Antibody Fv variants against a bacterial PIN domain-containing protein

The target, a bacterial PIN domain-containing protein: MKYLLDTHILLRWLNNNKVLPISIIEIIANPNNIIFVSSVNTSEITIKKSLGKLEVPDDLEEAIEANKFQKLPITIEHSTYITNLLSYHRDPFDRLLIAQAIVEKLTLLTLDTQMLKYSTHIEKLNWFFLNLTLFFA

The starting Fv, numbered sequentially along each chain: VH: QVQLVQSGAEVKKPGSSVKVSCKASGYTFTYYAISWVRQAPGQGLEWMGRIIPNPDYTNYAQKFQGRVTITADKSTSTAYMELSSLRSEDTAVYYCARDFMAGGRSFYLDYWGQGTTVTVSS VL: QSVLTQPPSASGTPGQRVTISCSGSSSNIGGSYVNWYQQLPGTAPKLLIYDNNKRPRGVPDRFSGSKSGTSASLAISGLQSEDEADYYCAAWDYSLNAAVFGGGIKLTVL

Predicted complex (target, then binder):
Amino acid sequence: MKYLLDTHILLRWLNNNKVLPISIIEIIANPNNIIFVSSVNTSEITIKKSLGKLEVPDDLEEAIEANKFQKLPITIEHSTYITNLLSYHRDPFDRLLIAQAIVEKLTLLTLDTQMLKYSTHIEKLNWFFLNLTLFFA
Amino acid sequence: QVQLVQSGAEVKKPGSSVKVSCKASGYTFTYYAISWVRQAPGQGLEWMGRIIPNPDYTNYAQKFQGRVTITADKSTSTAYMELSSLRSEDTAVYYCARDFMAGGRSFYLDYWGQGTTVTVSS
Amino acid sequence: QSVLTQPPSASGTPGQRVTISCSGSSSNIGGSYVNWYQQLPGTAPKLLIYDNNKRPRGVPDRFSGSKSGTSASLAISGLQSEDEADYYCAAWDYSLNAAVFGGGIKLTVL
């Protein structure tokens, strides 16, 4: 299975796992799964760290490398796809991640109830819709 | 320098348990997994299981499921492997090795401990 | 009985090129990266090749790895007496949800 992490899932995995559901831990820890980390994730982290709004682990790039996460760059196609998203969520980082997941046919791992609203309106994207709702049950 | 230092050799009776320690240094302990691999005399390598110290997640080879317990202490950067209900077939050298934590169809053991000889004699 | 199959032994003379084989299945070598380990007598194994064909720092370029389908190969060019060791292939098996090793191959340098 191919998964894209939202930024909060990534940070909880790298810093402290006691707040992650066991179902998410089992997905990320399973070597049979391909886990993507986006340049959107690292951009959000870097910007929020510079604003003093986020604590990040030292050596973030080493932590990503140690986990063998696949790196996912932002493309023009990803950024233009945002126009197809309903306006449930205003955070531009979250909207970019949703767009990437749809375009690249990845399952987005999230605990954010606002991101789940996209799953209720994207029934034609069954792979995306199903996996978002499972993590809030 | 990445280093894994294991506890000393042990002699055990059948039916007892053994707990081997593996102290890690020279890297951020929570960024990597620790795998346990054993080697019986004159035999090949056999993977037993691994731990991800944070988020404290383990998985075991099916052969050892129910007999092996792998734990980690983040405050001392030490992993432990406990094998219960020992038999003569469990006589082996037990290695800890640093492993990469997650998927992407990769694993590889880049640094190894010196090994701990466990002898199970009747 | 190992999941990955290796011949039990191989030999060569100094300066020769030798190739060590490893056979698996679609659930391991076919779908995962292959690693190779060298074990000198009386020592812990050492990572020799990772991700099919990459060498860790400090491993000479006379060691090379390759993978084709469900088989992998380790080639040693310019064979030296210190290359006399046991060699193990390894991969993740996603049907067993476990790491698997070959039975090991004893390389003798004549």
């Amino acid at each position: 299975m191919k998964y894209l992490l939202d930024t909060h899932i990534l940070l909880r995995w790298l810093n402290n796992n006691k707040v992650l559901p066991i179902s998410i831990i089992e997905i990320i820890a399973n070597p049979n799964n391909i886990i993507f980390v986006s340049s959107v994730n690292t951009s959000e982290i870097t910007i929020k760290k510079s604003l003093g709004k986020l604590e990040v682990p030292d050596d973030l790039e080493e932590a990503i490398e140690a986990n063998k996460f696949q790196k996912l760059p932002i493309t023009i196609e990803h950024s233009t796809y945002i126009t197809n998203l309903l306006s449930y969520h205003r955070d531009p980082f979250d909207r970019l991640l949703i767009a990437q997941a749809i375009v690249e046919k990845l399952t987005l791992l999230t605990l954010d109830t606002q991101m789940l609203k996209y799953s209720t309106h994207i029934e034609k994207l069954n792979w995306f819709f199903l996996n978002l709702t499972l993590f809030f049950a | 320098q990445v280093q894994l230092v294991q506890s000393g050799a042990e002699v055990k009776k059948p039916g007892s348990s053994v707990k081997v320690s593996c102290k890690a240094s020279g890297y951020t302990f929570t960024y990597y997994a620790i795998s346990w691999v054993r080697q019986a005399p004159g035999q090949g390598l056999e993977w037993m299981g691994r731990i991800i110290p944070n988020p404290d997640y383990t998985n075991y080879a099916q052969k050892f499921q129910g007999r092996v317990t792998i734990t980690a202490d983040k405050s001392t950067s030490t992993a432990y492997m406990e094998l219960s209900s020992l038999r003569s077939e469990d006589t082996a050298v037990y290695y800890c090795a640093r492993d990469f934590m997650a998927g992407g169809r990769s694993f590889y053991l880049d640094y190894w401990g010196q090994g701990t000889t466990v002898t199970v004699s009747s | 009985q190992s999941v990955l199959t290796q011949p039990p032994s191989a030999s060569g003379t100094p300066g020769q090129r030798v190739t060590i084989s490893c056979s698996g299945s679609s659930s391991n070598i076919g779908g995962s990266y292959v690693n190779w380990y060298q074990q000198l007598p009386g020592t812990a194994p050492k990572l020799l090749i990772y991700d099919n064909n990459k060498r860790p720092r400090g491993v000479p370029d006379r060691f090379s790895g390759s993978k084709s389908g469900t088989s992998a190969s380790l080639a040693i060019s310019g064979l030296q007496s210190e290359d006399e060791a046991d060699y193990y292939c390894a991969a993740w098996d996603y049907s067993l949800n476990a790491a698997v090793f070959g039975g090991g191959i004893k390389l003798t340098v004549l």

All structures and outcomes described here were computed, and none was measured in an experiment.

1. The first variant combined VH Phe100 to Tyr in CDR-H3 with VL Trp92 to Tyr in CDR-L3. The phenylalanine had rested against target Ala66 and Lys68, and the tryptophan against target Pro31. The pair scored below the starting design and was dropped. The complex could not be modelled reliably, so there were no new contacts to read. An added hydroxyl at VH 100 or a smaller ring at VL 92 could have disturbed the packing, but this variant could not separate the two.

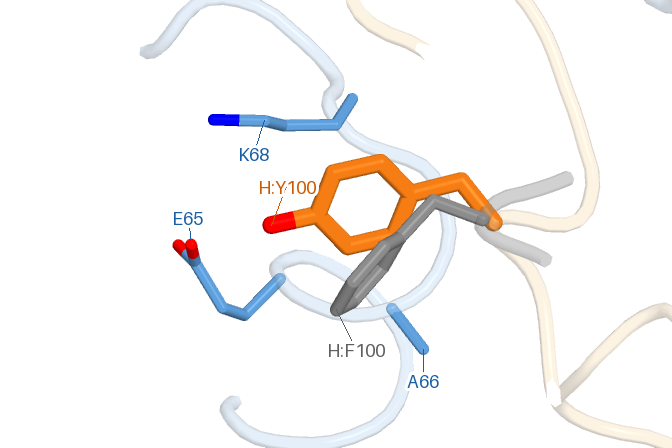
VH Phe100 to Tyr, with the old side chain in gray, the new one in orange and target Glu65, Ala66 and Lys68 in blue. Here and below, any dashes link polar atoms that lie close in one sampled model; the text counts only contacts that most of the models share.

2. VH Ala102 to Val enlarged a CDR-H3 residue that had sat against Asn67 in a target loop. Predicted affinity decreased, and the alanine stayed. No dependable binding geometry emerged. Valine branches right next to the backbone, so a plausible reading is that this spot had little room for more than a methyl group.

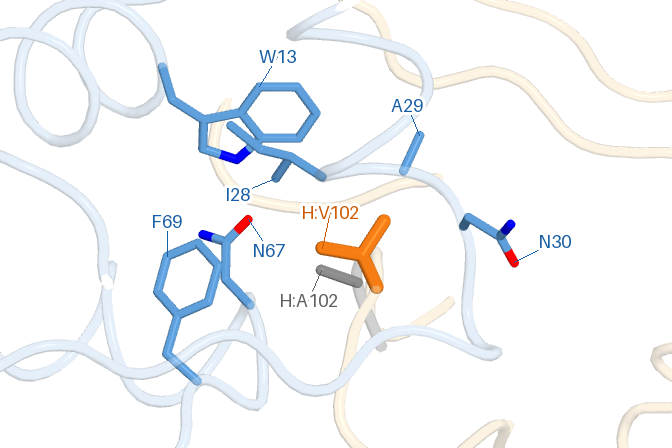
VH Ala102 to Val, shown with target Trp13, Ile28, Asn67 and Phe69.

3. VH Tyr57 to Leu in CDR-H2 came together with VL Asn97 to Ile in CDR-L3. The tyrosine had lain across Ile25, Glu26 and Ala29 of a target helix, while the asparagine had no consistent partner. This variant scored below the start, and neither mutation was kept. Its placement on the target was uncertain. Leucine may have covered the helix less well than a broad aromatic ring, although the VL mutation could also have been responsible.

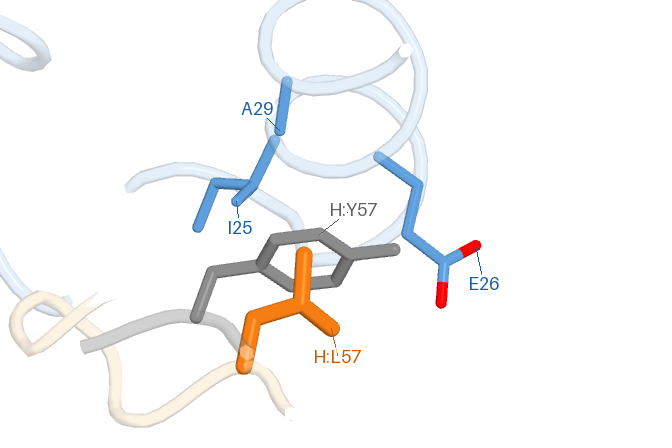
VH Tyr57 to Leu beside target Ile25, Glu26 and Ala29.

4. VH Pro55 to His changed a CDR-H2 residue that had touched target Trp13 and Ile25. Predicted affinity increased sharply, making this the best design so far. The histidine kept that packing and added a hydrogen bond to the backbone of target Trp13. Elsewhere, VH Asn54 bonded to the same residue's backbone, the VH Ala102 backbone bonded to target Asn67, and VH Tyr31 reached target Glu62, while VH Ile52 lost touch with target Trp13. Proline cannot donate a hydrogen bond, whereas histidine offers both a flat ring and polar nitrogens. That combination, perhaps with a less constrained loop, probably explained the gain.

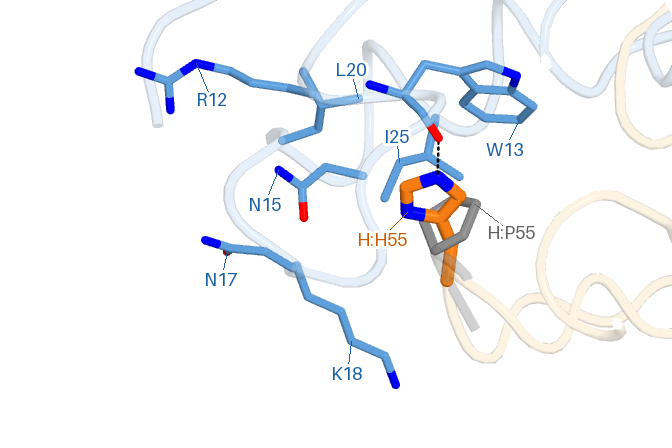
VH Pro55 to His among target residues including Arg12, Trp13, Leu20 and Ile25.

5. Next came VH Asp99 to Tyr, at a CDR-H3 position with no lasting target contact. The variant scored about level with the best design so far and was not carried forward. The tyrosine found no partner either, and the hydrogen bond from the VH Ala102 backbone to target Asn67 disappeared. Since such different side chains fared alike, this position seemed to contribute little directly.

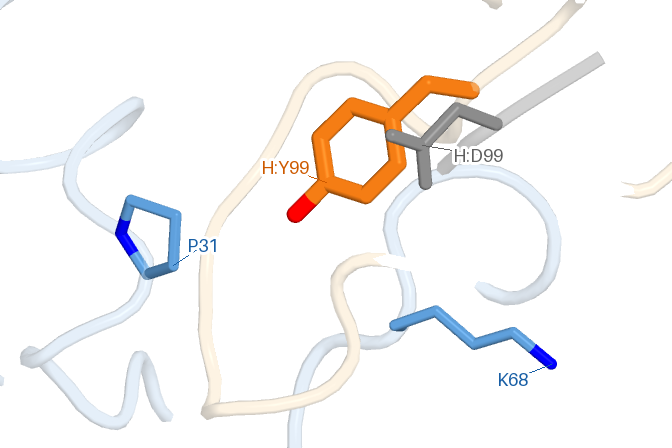
VH Asp99 to Tyr, with target Pro31 and Lys68 in view.

6. VH Ile52 to Tyr put an aromatic ring in CDR-H2 where the isoleucine had leaned on target Ala29. The result was a large decrease in predicted affinity, so isoleucine was retained. The modelled complex was too uncertain to show why. One possibility is that the longer, rigid side chain did not fit against the target helix and displaced the neighbouring CDR-H2 contacts.

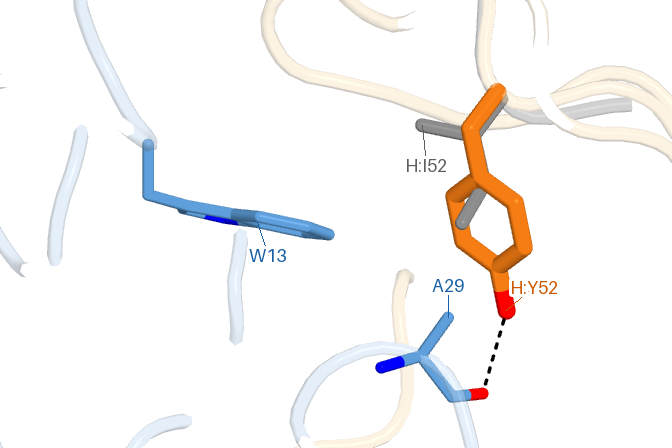
VH Ile52 to Tyr near target Trp13 and Ala29.

7. VH Phe100 to Asp replaced the ring that now lay against target Ala66, Asn67 and Lys68. This scored far below the best design so far and was discarded. The aspartate touched only target Lys68. VH Tyr108 gained a hydrogen bond to that lysine, but VH Met101 lost its packing on target Asn67, VH Ala102 its backbone hydrogen bond there, and VH Arg105 its contact with target Ile34. An acid beside a lysine can look attractive, yet the ring's surface apparently mattered more, perhaps because it also helped seat the rest of CDR-H3.

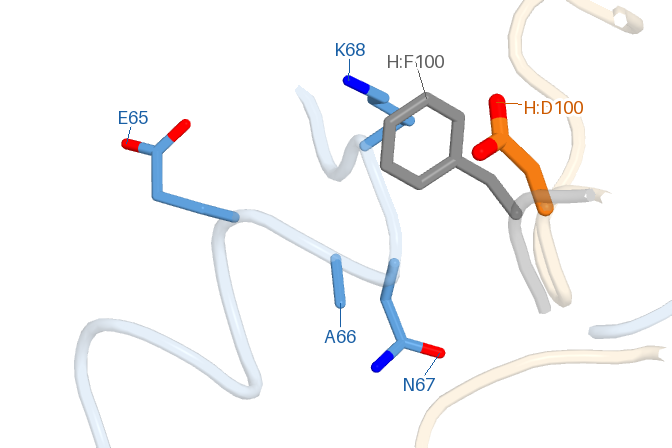
VH Phe100 to Asp alongside target Glu65, Ala66, Asn67 and Lys68.

8. In CDR-H1, VH Tyr31 to Trp enlarged a ring that had contacted target Asp59, Glu62 and Ala63. Predicted affinity was essentially unchanged, and the tyrosine stayed. Tryptophan held on to target Ala63 and reached target Pro57, but gave up the acidic residues. It appeared to trade one patch of surface for another of similar value.

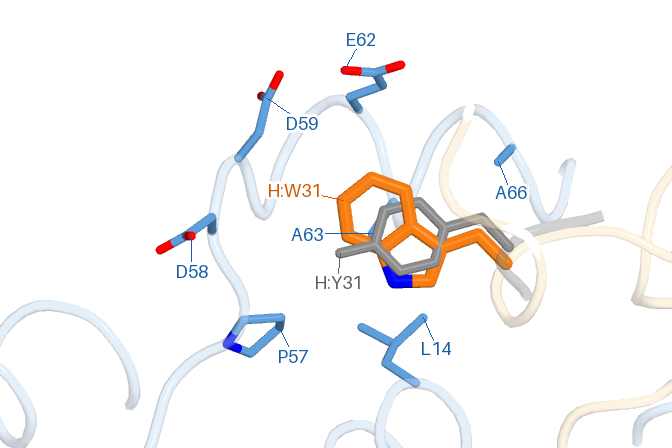
VH Tyr31 to Trp, drawn with target residues including Pro57, Asp59, Glu62 and Ala63.

9. VH Tyr32 to Leu altered the next CDR-H1 residue, which had packed against Ala66 in a target helix. The variant scored below the best design so far and was set aside. Leucine still touched that alanine, and VH Ile52 regained target Trp13. However, VH Tyr31 lost target Glu62, and target Asn67 lost both its packing with VH Met101 and its hydrogen bond with VH Ala102. The tyrosine may therefore have been supporting its neighbours as well as making its own contact.

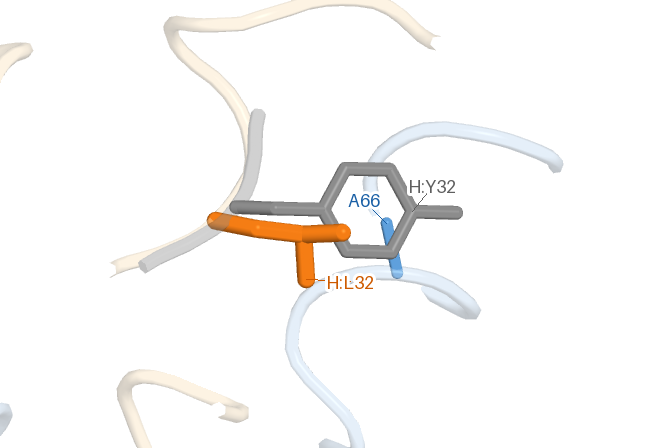
VH Tyr32 to Leu next to target Ala66.

10. Two mutations were made together, VL Ser32 to Phe in CDR-L1 and VL Tyr94 to Lys in CDR-L3. The serine had made no regular contact, and the tyrosine had touched target Asn32. Predicted affinity increased, and both mutations entered the best design so far. Both new side chains packed against target Asn32. VH Thr30 also met target Asn16, while VH Gly104 lost its backbone hydrogen bond with target Asn33. A ring reaching a loop that serine had missed was a plausible source of the gain, but the individual effects were not isolated.

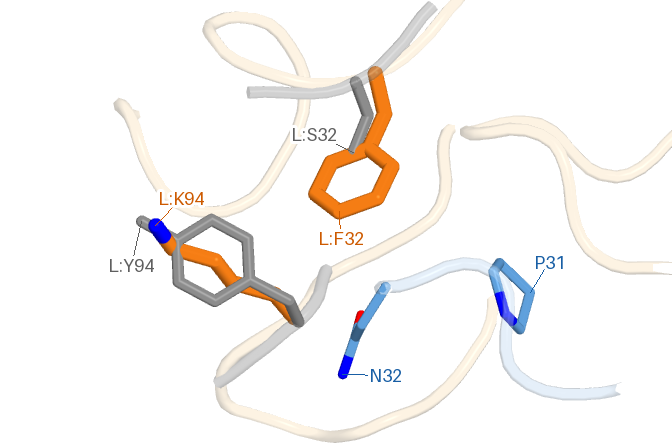
VL Tyr94 to Lys and VL Ser32 to Phe around target Pro31 and Asn32.

11. VH Asn54 to Gln in CDR-H2 was paired with VH Gly103 to Ala in CDR-H3. The asparagine had hydrogen-bonded to the target Trp13 backbone and touched target Asn16, and the glycine had only grazed target Ile28 through Pro31 and Lys68. This variant scored above the best design so far and replaced it. Glutamine kept the Asn16 contact and bonded to the backbone of target Leu14 instead, while alanine just brushed target Pro31 and Lys68. VH Thr30 left target Asn16, and VH Arg105 lost its backbone bond with target Pro31. The longer amide may have reached the target backbone more comfortably, or alanine may have steadied CDR-H3.

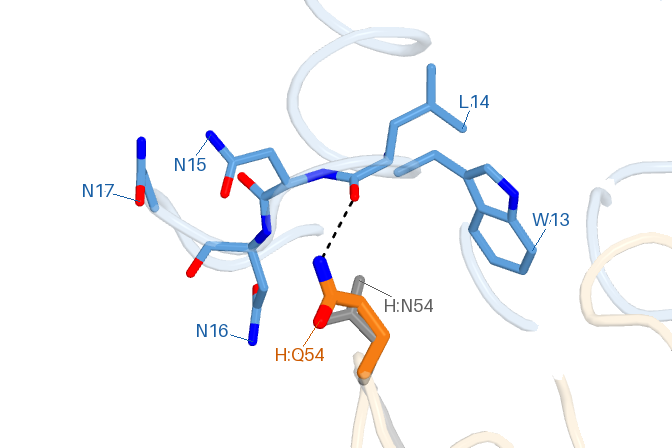
VH Asn54 to Gln beside the target stretch from Trp13 to Asn17.

12. VL Lys94 to Asn shortened and neutralised a side chain that had rested on target Asn32. Predicted affinity hardly moved, so lysine remained. The asparagine preserved the packing and added a hydrogen bond to the same residue. Such a bond can bring little net benefit when it replaces bonds to water, which may have happened here. The positive charge also appeared dispensable.

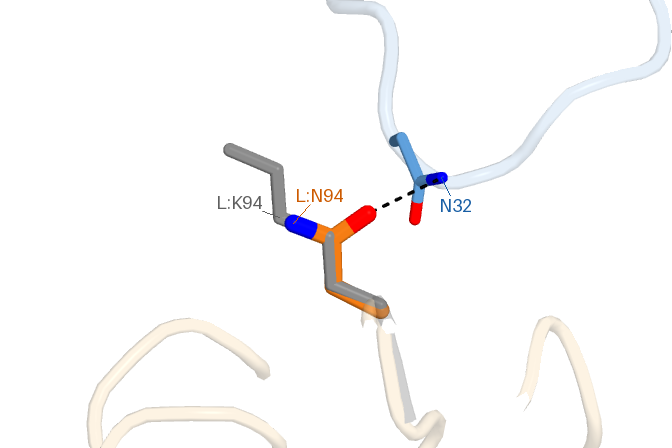
VL Lys94 to Asn, shown with target Asn32.

13. VH Met101 to Gly and VH Ala103 to Gly removed two side chains from CDR-H3. The methionine had packed against target Trp13 and Asn67, and the alanine had lightly touched target Pro31 and Lys68. The variant scored on a par with the best design so far and was not adopted. VH Gly101 formed a backbone hydrogen bond with target Ala66, VH Gly103 skimmed the nearby surface, and VH Ile52 returned to target Trp13. Meanwhile, target Lys68 lost its backbone bond with VH Ala102 and its contact with VH Ser106. The new contacts seem to have roughly offset the losses.

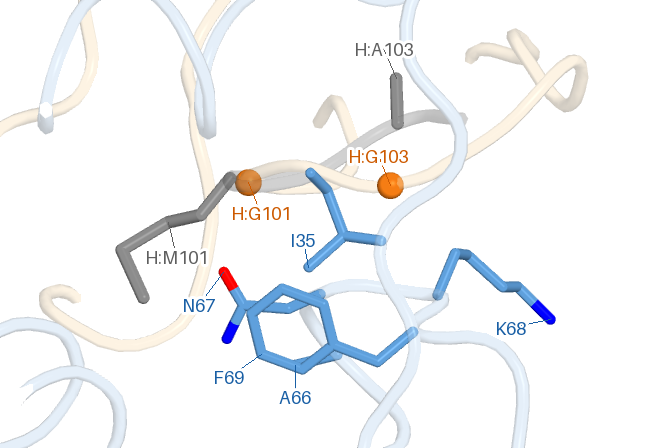
VH Met101 to Gly and VH Ala103 to Gly near target Ile35 and Ala66 through Phe69, with the old binder laid onto the new pose.

14. VL Phe32 to Ser was combined with VL Asn97 to Ser. The phenylalanine had covered target Pro31 and Asn32, whereas the asparagine had made only glancing contact with target Asn30 and Asn32. Predicted affinity decreased, and both mutations were dropped. Neither serine held a contact with the target, and target Lys68 again lost its backbone bond with VH Ala102 and its packing with VH Ser106. This fitted a useful role for the ring at VL 32, although a contribution from VL 97 could not be excluded.

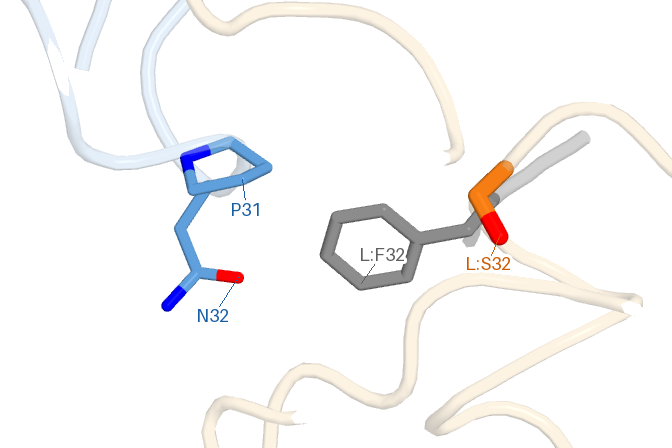
VL Phe32 to Ser beside target Pro31 and Asn32.

15. VH Ala103 to Lys came with VL Trp92 to Tyr. The alanine had been in marginal contact with target Pro31 and Lys68, and the tryptophan had packed against target Pro31 and hydrogen-bonded to target Asn32. Predicted affinity stayed about the same, and the best design so far stood. Both new residues lay against target Pro31, as did VH Phe107, and VH Thr28 bonded to target Glu62. The bond from VL 92 to target Asn32 was gone, along with the contact between VH Ile52 and target Ala29, so gains and losses may have cancelled. Tolerance of VL Tyr92 here hinted that VH Tyr100 was the problem in variant 1, though the backgrounds differed.

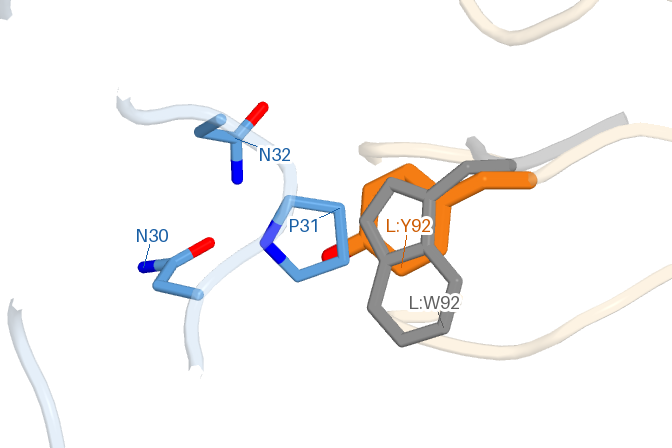
VL Trp92 to Tyr near target Asn30, Pro31 and Asn32.

The best design overall was variant 11, which scored far above the start and had a confidently predicted interface. It carried VH Asn54 to Gln, VH Pro55 to His, VH Gly103 to Ala, VL Ser32 to Phe and VL Tyr94 to Lys.

Its sequence: VH: QVQLVQSGAEVKKPGSSVKVSCKASGYTFTYYAISWVRQAPGQGLEWMGRIIPQHDYTNYAQKFQGRVTITADKSTSTAYMELSSLRSEDTAVYYCARDFMAAGRSFYLDYWGQGTTVTVSS VL: QSVLTQPPSASGTPGQRVTISCSGSSSNIGGFYVNWYQQLPGTAPKLLIYDNNKRPRGVPDRFSGSKSGTSASLAISGLQSEDEADYYCAAWDKSLNAAVFGGGIKLTVL

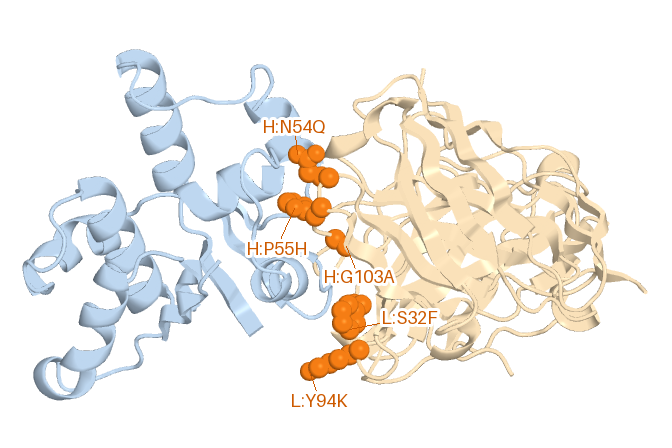
The whole final complex, with the target in pale blue, the binder in pale orange and the side chains that differ from the start as orange spheres.

Against this target, the predictions favored a CDR-H2 that both packed on the helices and hydrogen-bonded to the backbone around target Trp13 and Leu14. Histidine at VH 55 had the clearest support, as the only mutation that increased predicted affinity on its own. Glutamine at VH 54 belonged to a favorable pair, while VH Arg50, Ile52 and Tyr57 gathered around target Ala29.

Along target Ala66 to Lys68, the predictions favored aromatic rings at VH 32 and VH 100, with a small alanine at VH 102. At the target's Pro31 and Asn32 loop, they favored aromatic coverage from VL 32 and VL 92, although that evidence came only from paired mutations. There was more freedom at VH 31, VH 99 and VL 94, and, in the combinations tried, at VH 101 and VH 103.

The changes to avoid, going by predicted affinity, were above all a bulky ring at VH 52 and an acid at VH 100, followed by valine at VH 102 and leucine at VH 32. Removing the ring from VH 57 or VL 32 also looked unfavorable, with the caveat that both variants changed VL Asn97 as well.